The target was a bacterial 1-acyl-sn-glycerol-3-phosphate acyltransferase.

Target sequence: MRPWYRFCRDVVRWLARGLWGLRVDGLEKLPRDGAAVVASNHRSLLDPPLLGSVLPRESGFVAKRELFSVPGLSTLIRSLNAIPIERGRLSMEKMDELAEFLDGGKLLLYFPEGTRSRSGELGRAKAGIGVLLTKRAVPVVPAFVQGTESPVRNLFRRGRLRIVFGDPQTIPGDAGPEEPRERARWIAEAVLARIRELGEESAENGRAGRKL

Starting minibinder sequence: MFAELYLYLSRKNGFDPQDMDFMKEFLGFMRGFNQLAAMEALATIDDEEEREAVRDFFEEIDKQLGVDVFYDVLN

Folding the sequences together gives this model.
């Protein structure tokens, strides 16, 4: 892990735990070695920094190219391994770039919805993660984030900001539809379904804990 | 305190907290994080008076961050 990345990660981790009382469950489920995709619901612009801050290994994520020209924001996202993308373009060249990032043995943060959910409800999956996983059959670790959309409201409130990780899965090369576009969408929906299940399990455990 | 965080984490990660280029990168990083938090907070507020108050809050944090780190590190 590069020293500057580790420093920036530690800063965000300290802020998240100290100012927002971040709670993390299931971190032990992440693969110790090798590349993986961490697939999460998306509620906030803060999701990539916060998710990356709790990971034991170097991670990266995609960000809109125009953000790389904004003072301050550009320093933040470059420091956290943001990969620039063009608005509305999922070219094969970009997918090859993401596959090469995975070949470096790093964690790629991915948001299958493609956009933030303002309602908190999970949207439909976009096929991009399915295309990527077809190019590289790496483990997918589902993640569920909550409380990241309200940074002022949740300030100094314990337990409101939470990240939960689920069991990693590797999708077999012979599983799913034969047609490549259909298979990519099927993979993306399967990943999103696992994220949804993780969110439902988290809510059930929270209610059980309060009853005790 | 931002200065205490900066000093502790910089040394823990093998950096010289008195290196001006390093300090400027840290302040740029924190400015970016502050901007991101402000953008997210403002997305849920419609009242212009409340929005202005939230902007002022984050602008003050940005100003105090720079002053706090400079004075404590250099003094």
């Amino acid at each position: 892990m590069r020293p500057w990345y580790r420093f920036c990660r530690d800063v965000v981790r300290w802020l998240a735990r100290g100012l927002w009382g971040l709670r993390v469950d299931g971190l032990e489920k992440l693969p110790r070695d090798g590349a993986a995709v961490v697939a999460s619901n998306h509620r906030s612009l803060l999701d990539p920094p916060l998710l990356g801050s709790v990971l034991p290994r170097e991670s990266g994520f995609v960000a809109k190219r125009e953000l790389f020209s904004v003072p301050g924001l550009s320093t933040l996202i470059r420091s956290l391994n943001a990969i620039p993308i063009e608005r509305g373009r999922l070219s094969m060249e970009k997918m090859d770039e993401l596959a090469e990032f995975l070949d470096g043995g790093k964690l790629l943060l991915y948001f299958p919805e493609g956009t933030r959910s303002r309602s908190g409800e999970l949207g439909r999956a976009k096929a991009g993660i399915g295309v990527l996983l077809t190019k590289r059959a790496v483990p997918v670790v589902p993640a569920f984030v909550q409380g990241t959309e309200s940074p002022v409201r949740n300030l100094f409130r314990r337990g409101r900001l939470r990240i939960v990780f689920g069991d990693p899965q590797t999708i077999p090369g012979d599983a799913g539809p034969e047609e490549p576009r259909e298979r990519a969408r099927w993979i993306a929906e399967a990943v999103l379904a696992r994220i949804r299940e993780l969110g439902e399990e988290s809510a059930e455990n929270g209610r059980a804990g309060r009853k005790l | 305190m931002f200065a205490e965080l900066y000093l502790y984490l910089s040394r823990k990660n093998g950096f010289d907290p008195q290196d001006m280029d390093f300090m400027k990168e840290f302040l740029g990083f924190m400015r970016g994080f502050n901007q991101l938090a402000a953008m997210e907070a403002l997305a849920t507020i419609d009242d212009e008076e409340e929005r202005e108050a939230v902007r002022d809050f984050f602008e003050e944090i940005d100003k105090q961050l720079g002053v706090d780190v400079f004075y404590d590190v250099l003094n």

All structures and effects on binding were computed, not measured, and reflect how a structure prediction model judged the interface.

## Trial 1: M39L

Met39, in the binder's second helix, lay against target Leu45. Replacing it with leucine was predicted to strengthen binding, and M39L entered the baseline.

Leu39 kept the same partner. Next to it, binder Glu40 gained contact with the side chains of target Leu45 and Leu46 and lost contact with Glu149. A shorter, less flexible hydrophobic residue may have let this stretch of helix settle closer to the target's leucines.

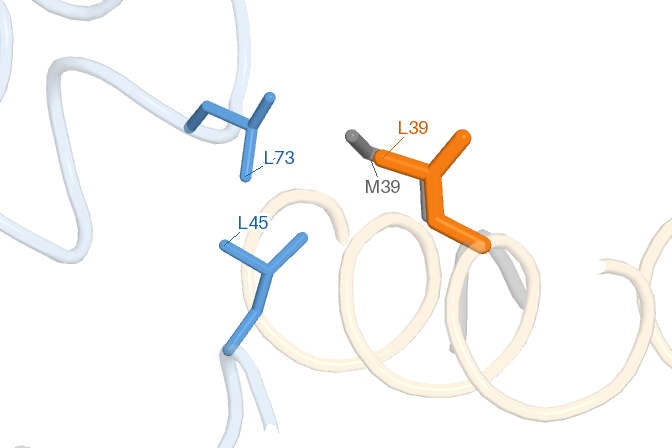
M39L beside target Leu45 and Leu73, with the old side chain in gray, the new one in orange and target residues in blue. Here and below, any dashes link polar atoms that lie close in one sampled model; the text goes by what most predictions agree on, which may be fewer bonds.

## Trial 2: Q35W

Binder Gln35, also in the second helix, hydrogen-bonded to the backbone of target Pro71 and Leu73 and rested against Leu73. With tryptophan there, predicted affinity decreased sharply, and the baseline was kept.

The variant could not be placed reliably on the target. Tryptophan probably could not reproduce the amide's backbone hydrogen bonds, and its bulk may have crowded the target loop.

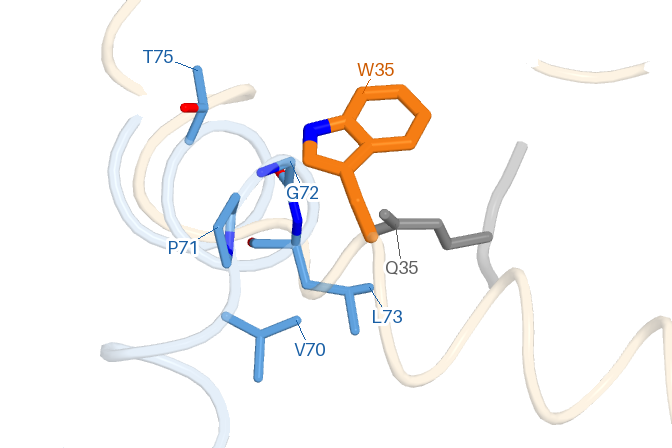
Q35W laid onto the earlier design's pose, near target Pro71, Gly72 and Leu73.

## Trial 3: L5Q

Leu5, in the binder's first helix, leaned on target Trp14. The mutation to glutamine was computed to be unfavorable and was dropped.

Gln5 still reached Trp14, and binder Phe2 now touched that ring too. The contact therefore survived, but a flexible polar side chain was probably a poorer cover for the indole than compact, hydrophobic leucine.

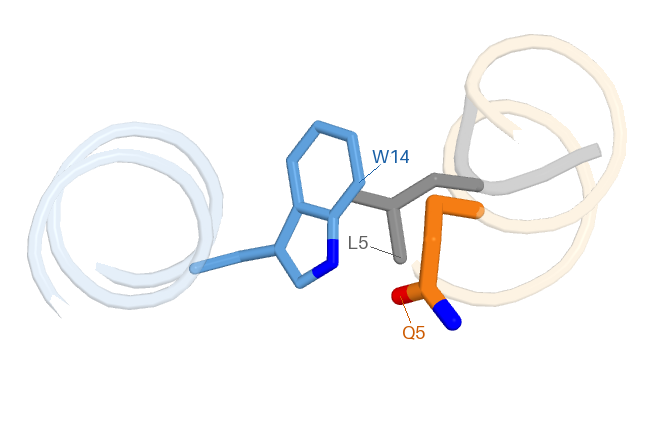
L5Q next to target Trp14.

## Trial 4: F29Y

Phe29, in the binder's second helix, sat among target Cys8, Val11, Val12, Leu76, Ser79 and Leu80. Changing it to tyrosine was predicted to impair binding severely, so phenylalanine stayed.

No dependable binding mode emerged. Tyrosine adds only a hydroxyl, but this mostly nonpolar pocket may have offered neither room for it nor a suitable hydrogen bond to repay its burial.

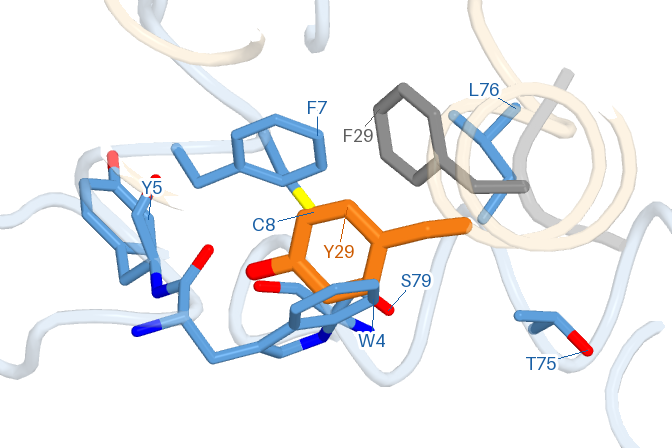
F29Y superimposed on the earlier design's pose, with target residues including Cys8, Leu76 and Ser79.

## Trial 5: L5M

Binder Leu5, the partner of target Trp14, was next changed to methionine. The variant was inferior by the score, and the baseline stood.

Met5 touched Val11 as well as Trp14, and binder Phe2 reached target Leu15. Farther away, binder Glu40 traded its side-chain contacts with Leu45 and Leu46 for one with Glu149. Since both glutamine and methionine fell short, hydrophobicity alone seemed insufficient here, and leucine's compact, branched shape may have mattered.

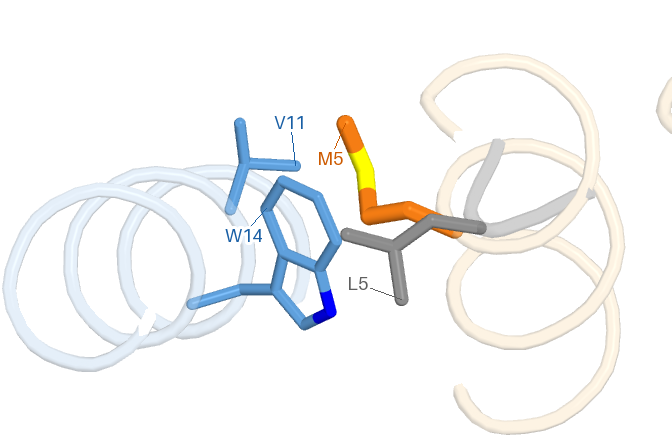
L5M with target Val11 and Trp14.

## Trial 6: E40Q

Glu40, in the binder's second helix, formed a salt bridge with target Arg116, hydrogen-bonded to the Leu45 backbone and touched Ser44, Leu45, Leu46 and Pro151. On mutation to glutamine, predicted affinity increased. E40Q joined M39L in the baseline.

Gln40 gave up the salt bridge and the Leu46 contact. It kept the Leu45 backbone bond, added hydrogen bonds to Ser44 and the Glu149 backbone, and lay against Ser44, Leu45, Glu149 and Pro151. An amide can donate as well as accept hydrogen bonds, which probably let it link both target loops without placing a negative charge beside Glu149.

Elsewhere, binder Met1 reached target Leu19, while Leu39 drew away from target Leu45 and Arg31 from target Gly72.

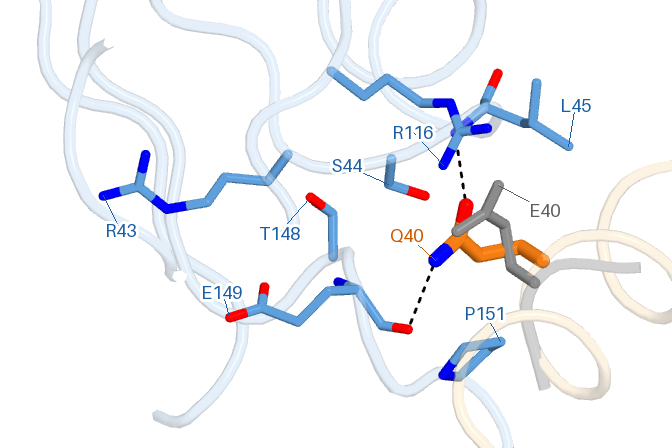
E40Q among target residues including Ser44, Leu45, Arg116, Glu149 and Pro151.

## Trial 7: N13D

Asn13, in the binder's first helix, hydrogen-bonded to target Arg6 and Asp10 and touched Phe7. Aspartate in its place was computed to be highly unfavorable, leaving the baseline as it was.

The model found no trustworthy pose. Aspartate might have paired with Arg6, but it lacks asparagine's hydrogen-bond donor and would have brought a negative charge up to Asp10, a likely source of repulsion.

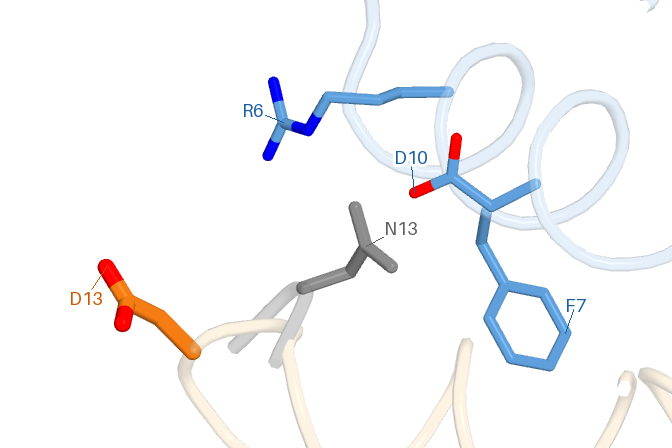
N13D overlaid on the earlier design's pose, beside target Arg6, Phe7 and Asp10.

## Trial 8: A41E

Ala41, in the binder's second helix, touched target Pro151. Substituting glutamate left predicted affinity essentially unchanged, and the mutation was not carried forward.

Glu41 lay along Ser150, Pro151 and Val152 and hydrogen-bonded to the backbone of Val152 and Arg153. Binder Phe57 also met Val152. The cost of desolvating and ordering a long charged side chain may have canceled the value of these additions.

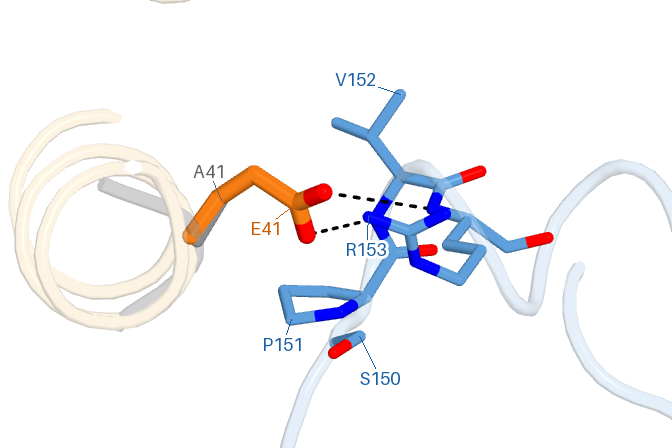
A41E alongside target Ser150, Pro151, Val152 and Arg153.

## Trial 9: F22W

Phe22, in the binder's second helix, nestled against target Trp4 and Phe7. Enlarging it to tryptophan was predicted to weaken binding, and the baseline kept phenylalanine.

Trp22 had the same partners, but binder Phe15 lost target Trp4 and binder Leu5 lost target Leu15. The larger ring apparently disturbed its neighbors in the aromatic cluster without finding anything new to touch.

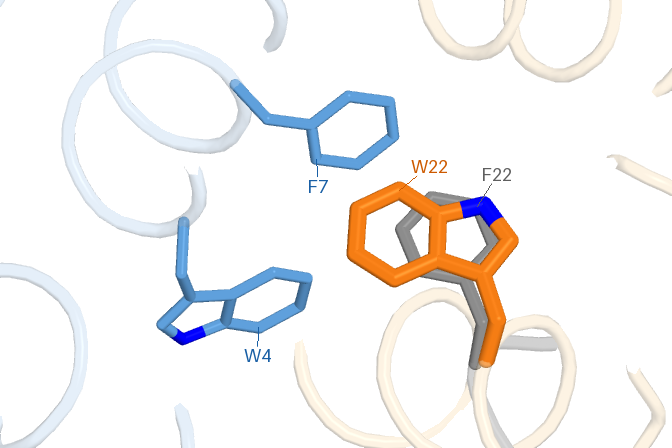
F22W against target Trp4 and Phe7.

## Trial 10: R31Y

Arg31, in the binder's second helix, only grazed target Gly72. The tyrosine variant was far inferior by the score and was set aside.

Tyr31 made fuller contact with Gly72. Binder Asp68 gained a salt bridge with target Arg87, and binder Val69 reached target Glu66 and Leu67. Meanwhile, binder Met1, Leu5 and Ala41 lost target Leu19, Leu15 and Pro151, respectively. These scattered changes suggested a slightly different seating, but did not clearly explain so large a drop.

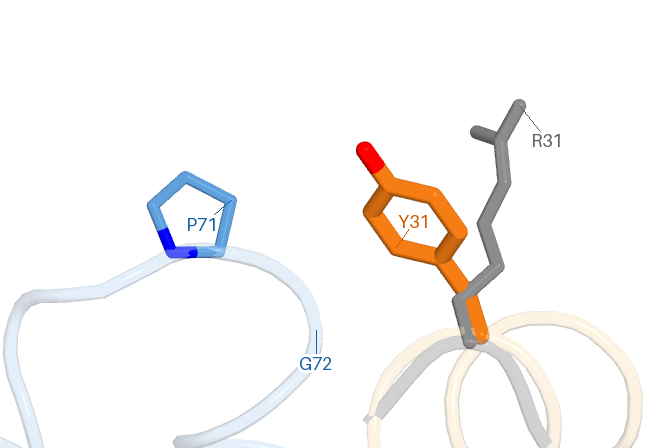
R31Y near target Pro71 and Gly72.

## Trial 11: F33L

Phe33, in the binder's second helix, spanned target Val12, Leu15, Trp20, Leu46 and Leu76. Shrinking it to leucine was computed to be roughly neutral, so the baseline did not change.

Leu33 retained only Val12 and Leu76. Binder Gln40 picked up Leu46, and binder Glu50 formed a salt bridge with target Arg153. These gains may have offset the losses, or the ring may have contributed less than its reach implied.

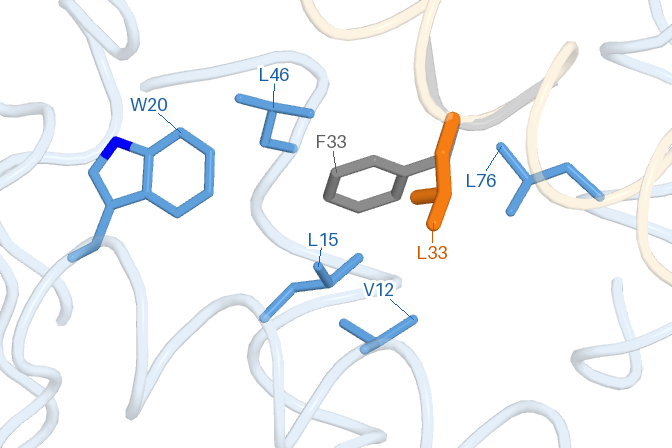
F33L surrounded by target Val12, Leu15, Trp20, Leu46 and Leu76.

## Trial 12: F29Y

Tyrosine was tried again at binder position 29, now on the baseline containing E40Q. Phe29 still occupied the pocket formed by target Cys8, Val11, Val12, Leu76, Ser79 and Leu80. Predicted affinity decreased steeply once more, and the mutation was discarded.

Again the binder could not be positioned with any certainty. The repeat supported the inference that this pocket accommodated a hydroxyl poorly, whichever residue stood at position 40.

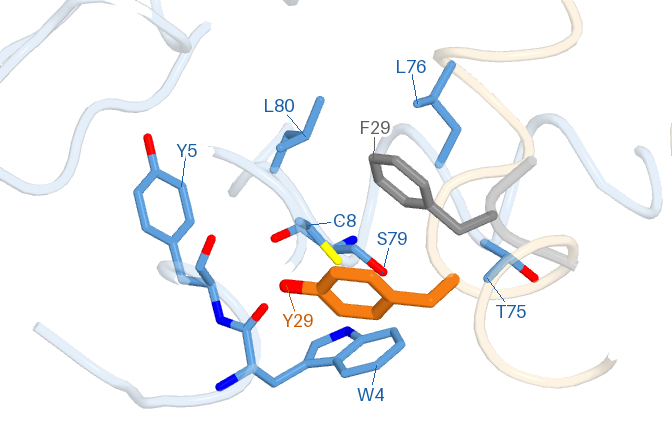
F29Y laid onto the earlier design's pose, with target residues including Cys8, Leu76, Ser79 and Leu80.

## Trial 13: F15R

Phe15, in the loop between the binder's first two helices, rested on target Pro3, Trp4 and Phe7. Arginine here was predicted to weaken binding greatly and was not adopted.

Arg15 made no consistent contact with the target, and the binder shifted. Binder Asn13 lost its hydrogen bond to target Arg6, Gln35 lost its bond to the target's Pro71 backbone, and Phe33 left target Trp20. The phenyl ring had probably anchored this end of the interface, a role that a flexible, charged side chain could not fill.

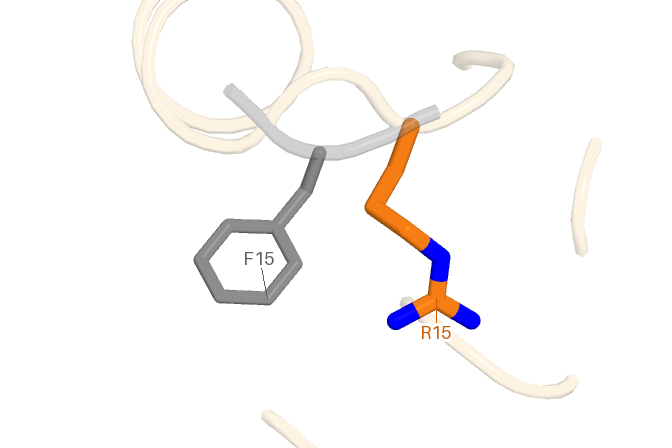
F15R with the old binder laid onto the new pose, where no target residue is close enough to be drawn.

## Trial 14: L36V

Leu36, in the binder's second helix, fitted among target Leu45, Leu46, Pro49, Leu73 and Leu76. Shortening it to valine was predicted to impair binding, so leucine remained.

Val36 no longer reached Pro49 or Leu73, and binder Gln40 lost its packing against Leu45. Valine probably left the hydrophobic pocket underfilled, and its β-branching is also less suited to a helix.

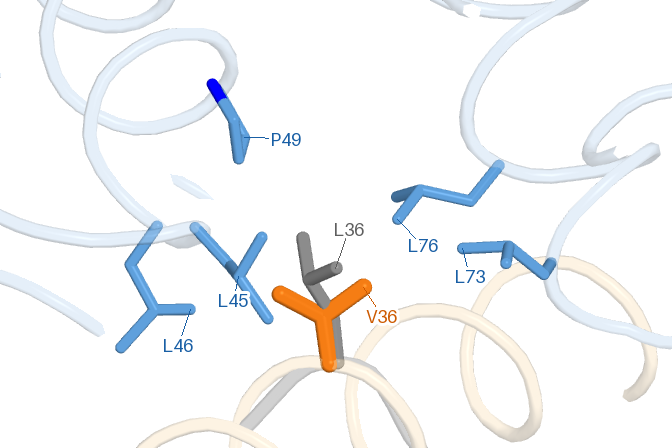
L36V among target Leu45, Leu46, Pro49, Leu73 and Leu76.

## Trial 15: T44V

Thr44, in the binder's second helix, just brushed target Glu149. Valine made no appreciable difference to predicted affinity, and the baseline retained threonine.

Val44 sat more firmly against Glu149, and binder Gln40 gained target Leu46. Swapping a hydroxyl for a methyl preserves the side chain's shape and probably mattered little at this peripheral site.

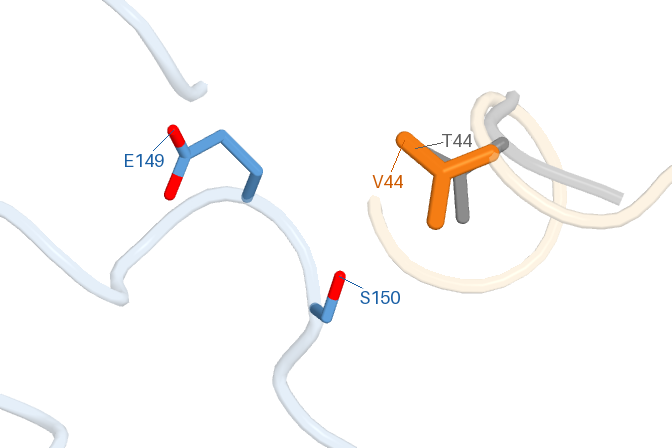
T44V beside target Glu149 and Ser150.

## Trial 16: F33V

Binder Phe33, which contacted target Val12, Leu15, Trp20, Leu46 and Leu76, was changed to valine. By the score, the variant was about level with the baseline, and it was not taken up.

Val33 only skimmed Leu15 and Leu76, while binder Gln40 exchanged packing against Leu45 for Leu46. With both leucine and valine tolerated, the ring appeared dispensable, perhaps because Phe29 and Leu36 held the helix on either side.

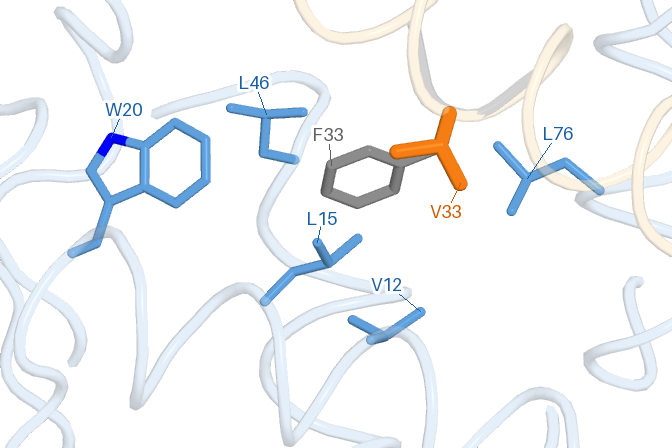
F33V with target Val12, Leu15, Trp20, Leu46 and Leu76.

## The final design

The best design carried M39L and E40Q. It was far superior to the starting design by the score, and its interface was predicted with confidence.

Final sequence: MFAELYLYLSRKNGFDPQDMDFMKEFLGFMRGFNQLAALQALATIDDEEEREAVRDFFEEIDKQLGVDVFYDVLN

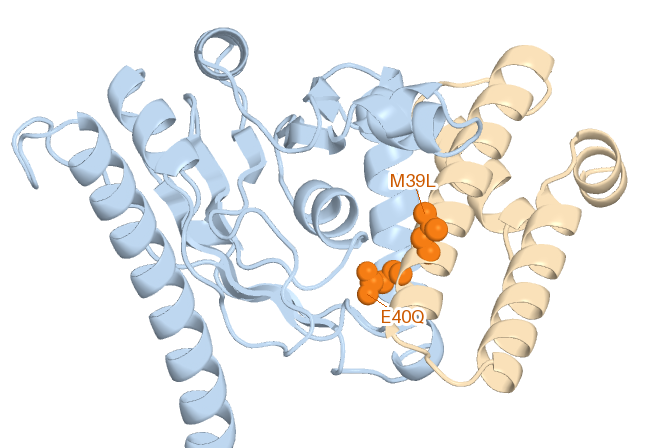
The whole final complex, with the target in pale blue, the binder in pale orange and the side chains that differ from the start as orange spheres.

## What the predictions favored

The predictions favored well-fitted hydrophobic side chains along the binder's first two helices and their connecting loop. Phe15 and Phe22 covered the target's Trp4 and Phe7, Phe29 filled the pocket between Cys8 and Leu80, Leu36 reached Pro49 and Leu73, and Leu5 lay on Trp14. Leucine was also preferred to methionine at binder position 39.

At the polar sites, neutral amides were favored: Asn13 for target Arg6 and Asp10, Gln35 for the backbone of target Pro71 and Leu73, and Gln40 for target Ser44 and the Leu45 and Glu149 backbones. Carboxylates at binder positions 13 and 40, each near an acidic target residue, were computed to be less favorable.

The predictions also argued against tyrosine at binder position 29 or 31, tryptophan at 22 or 35, arginine at 15, valine at 36, and glutamine or methionine at 5. Position 33 tolerated smaller hydrophobic residues, and added contacts at 41 and 44 brought no computed gain, so the chemistry and fit of a contact appeared to matter more than how many target residues a side chain touched.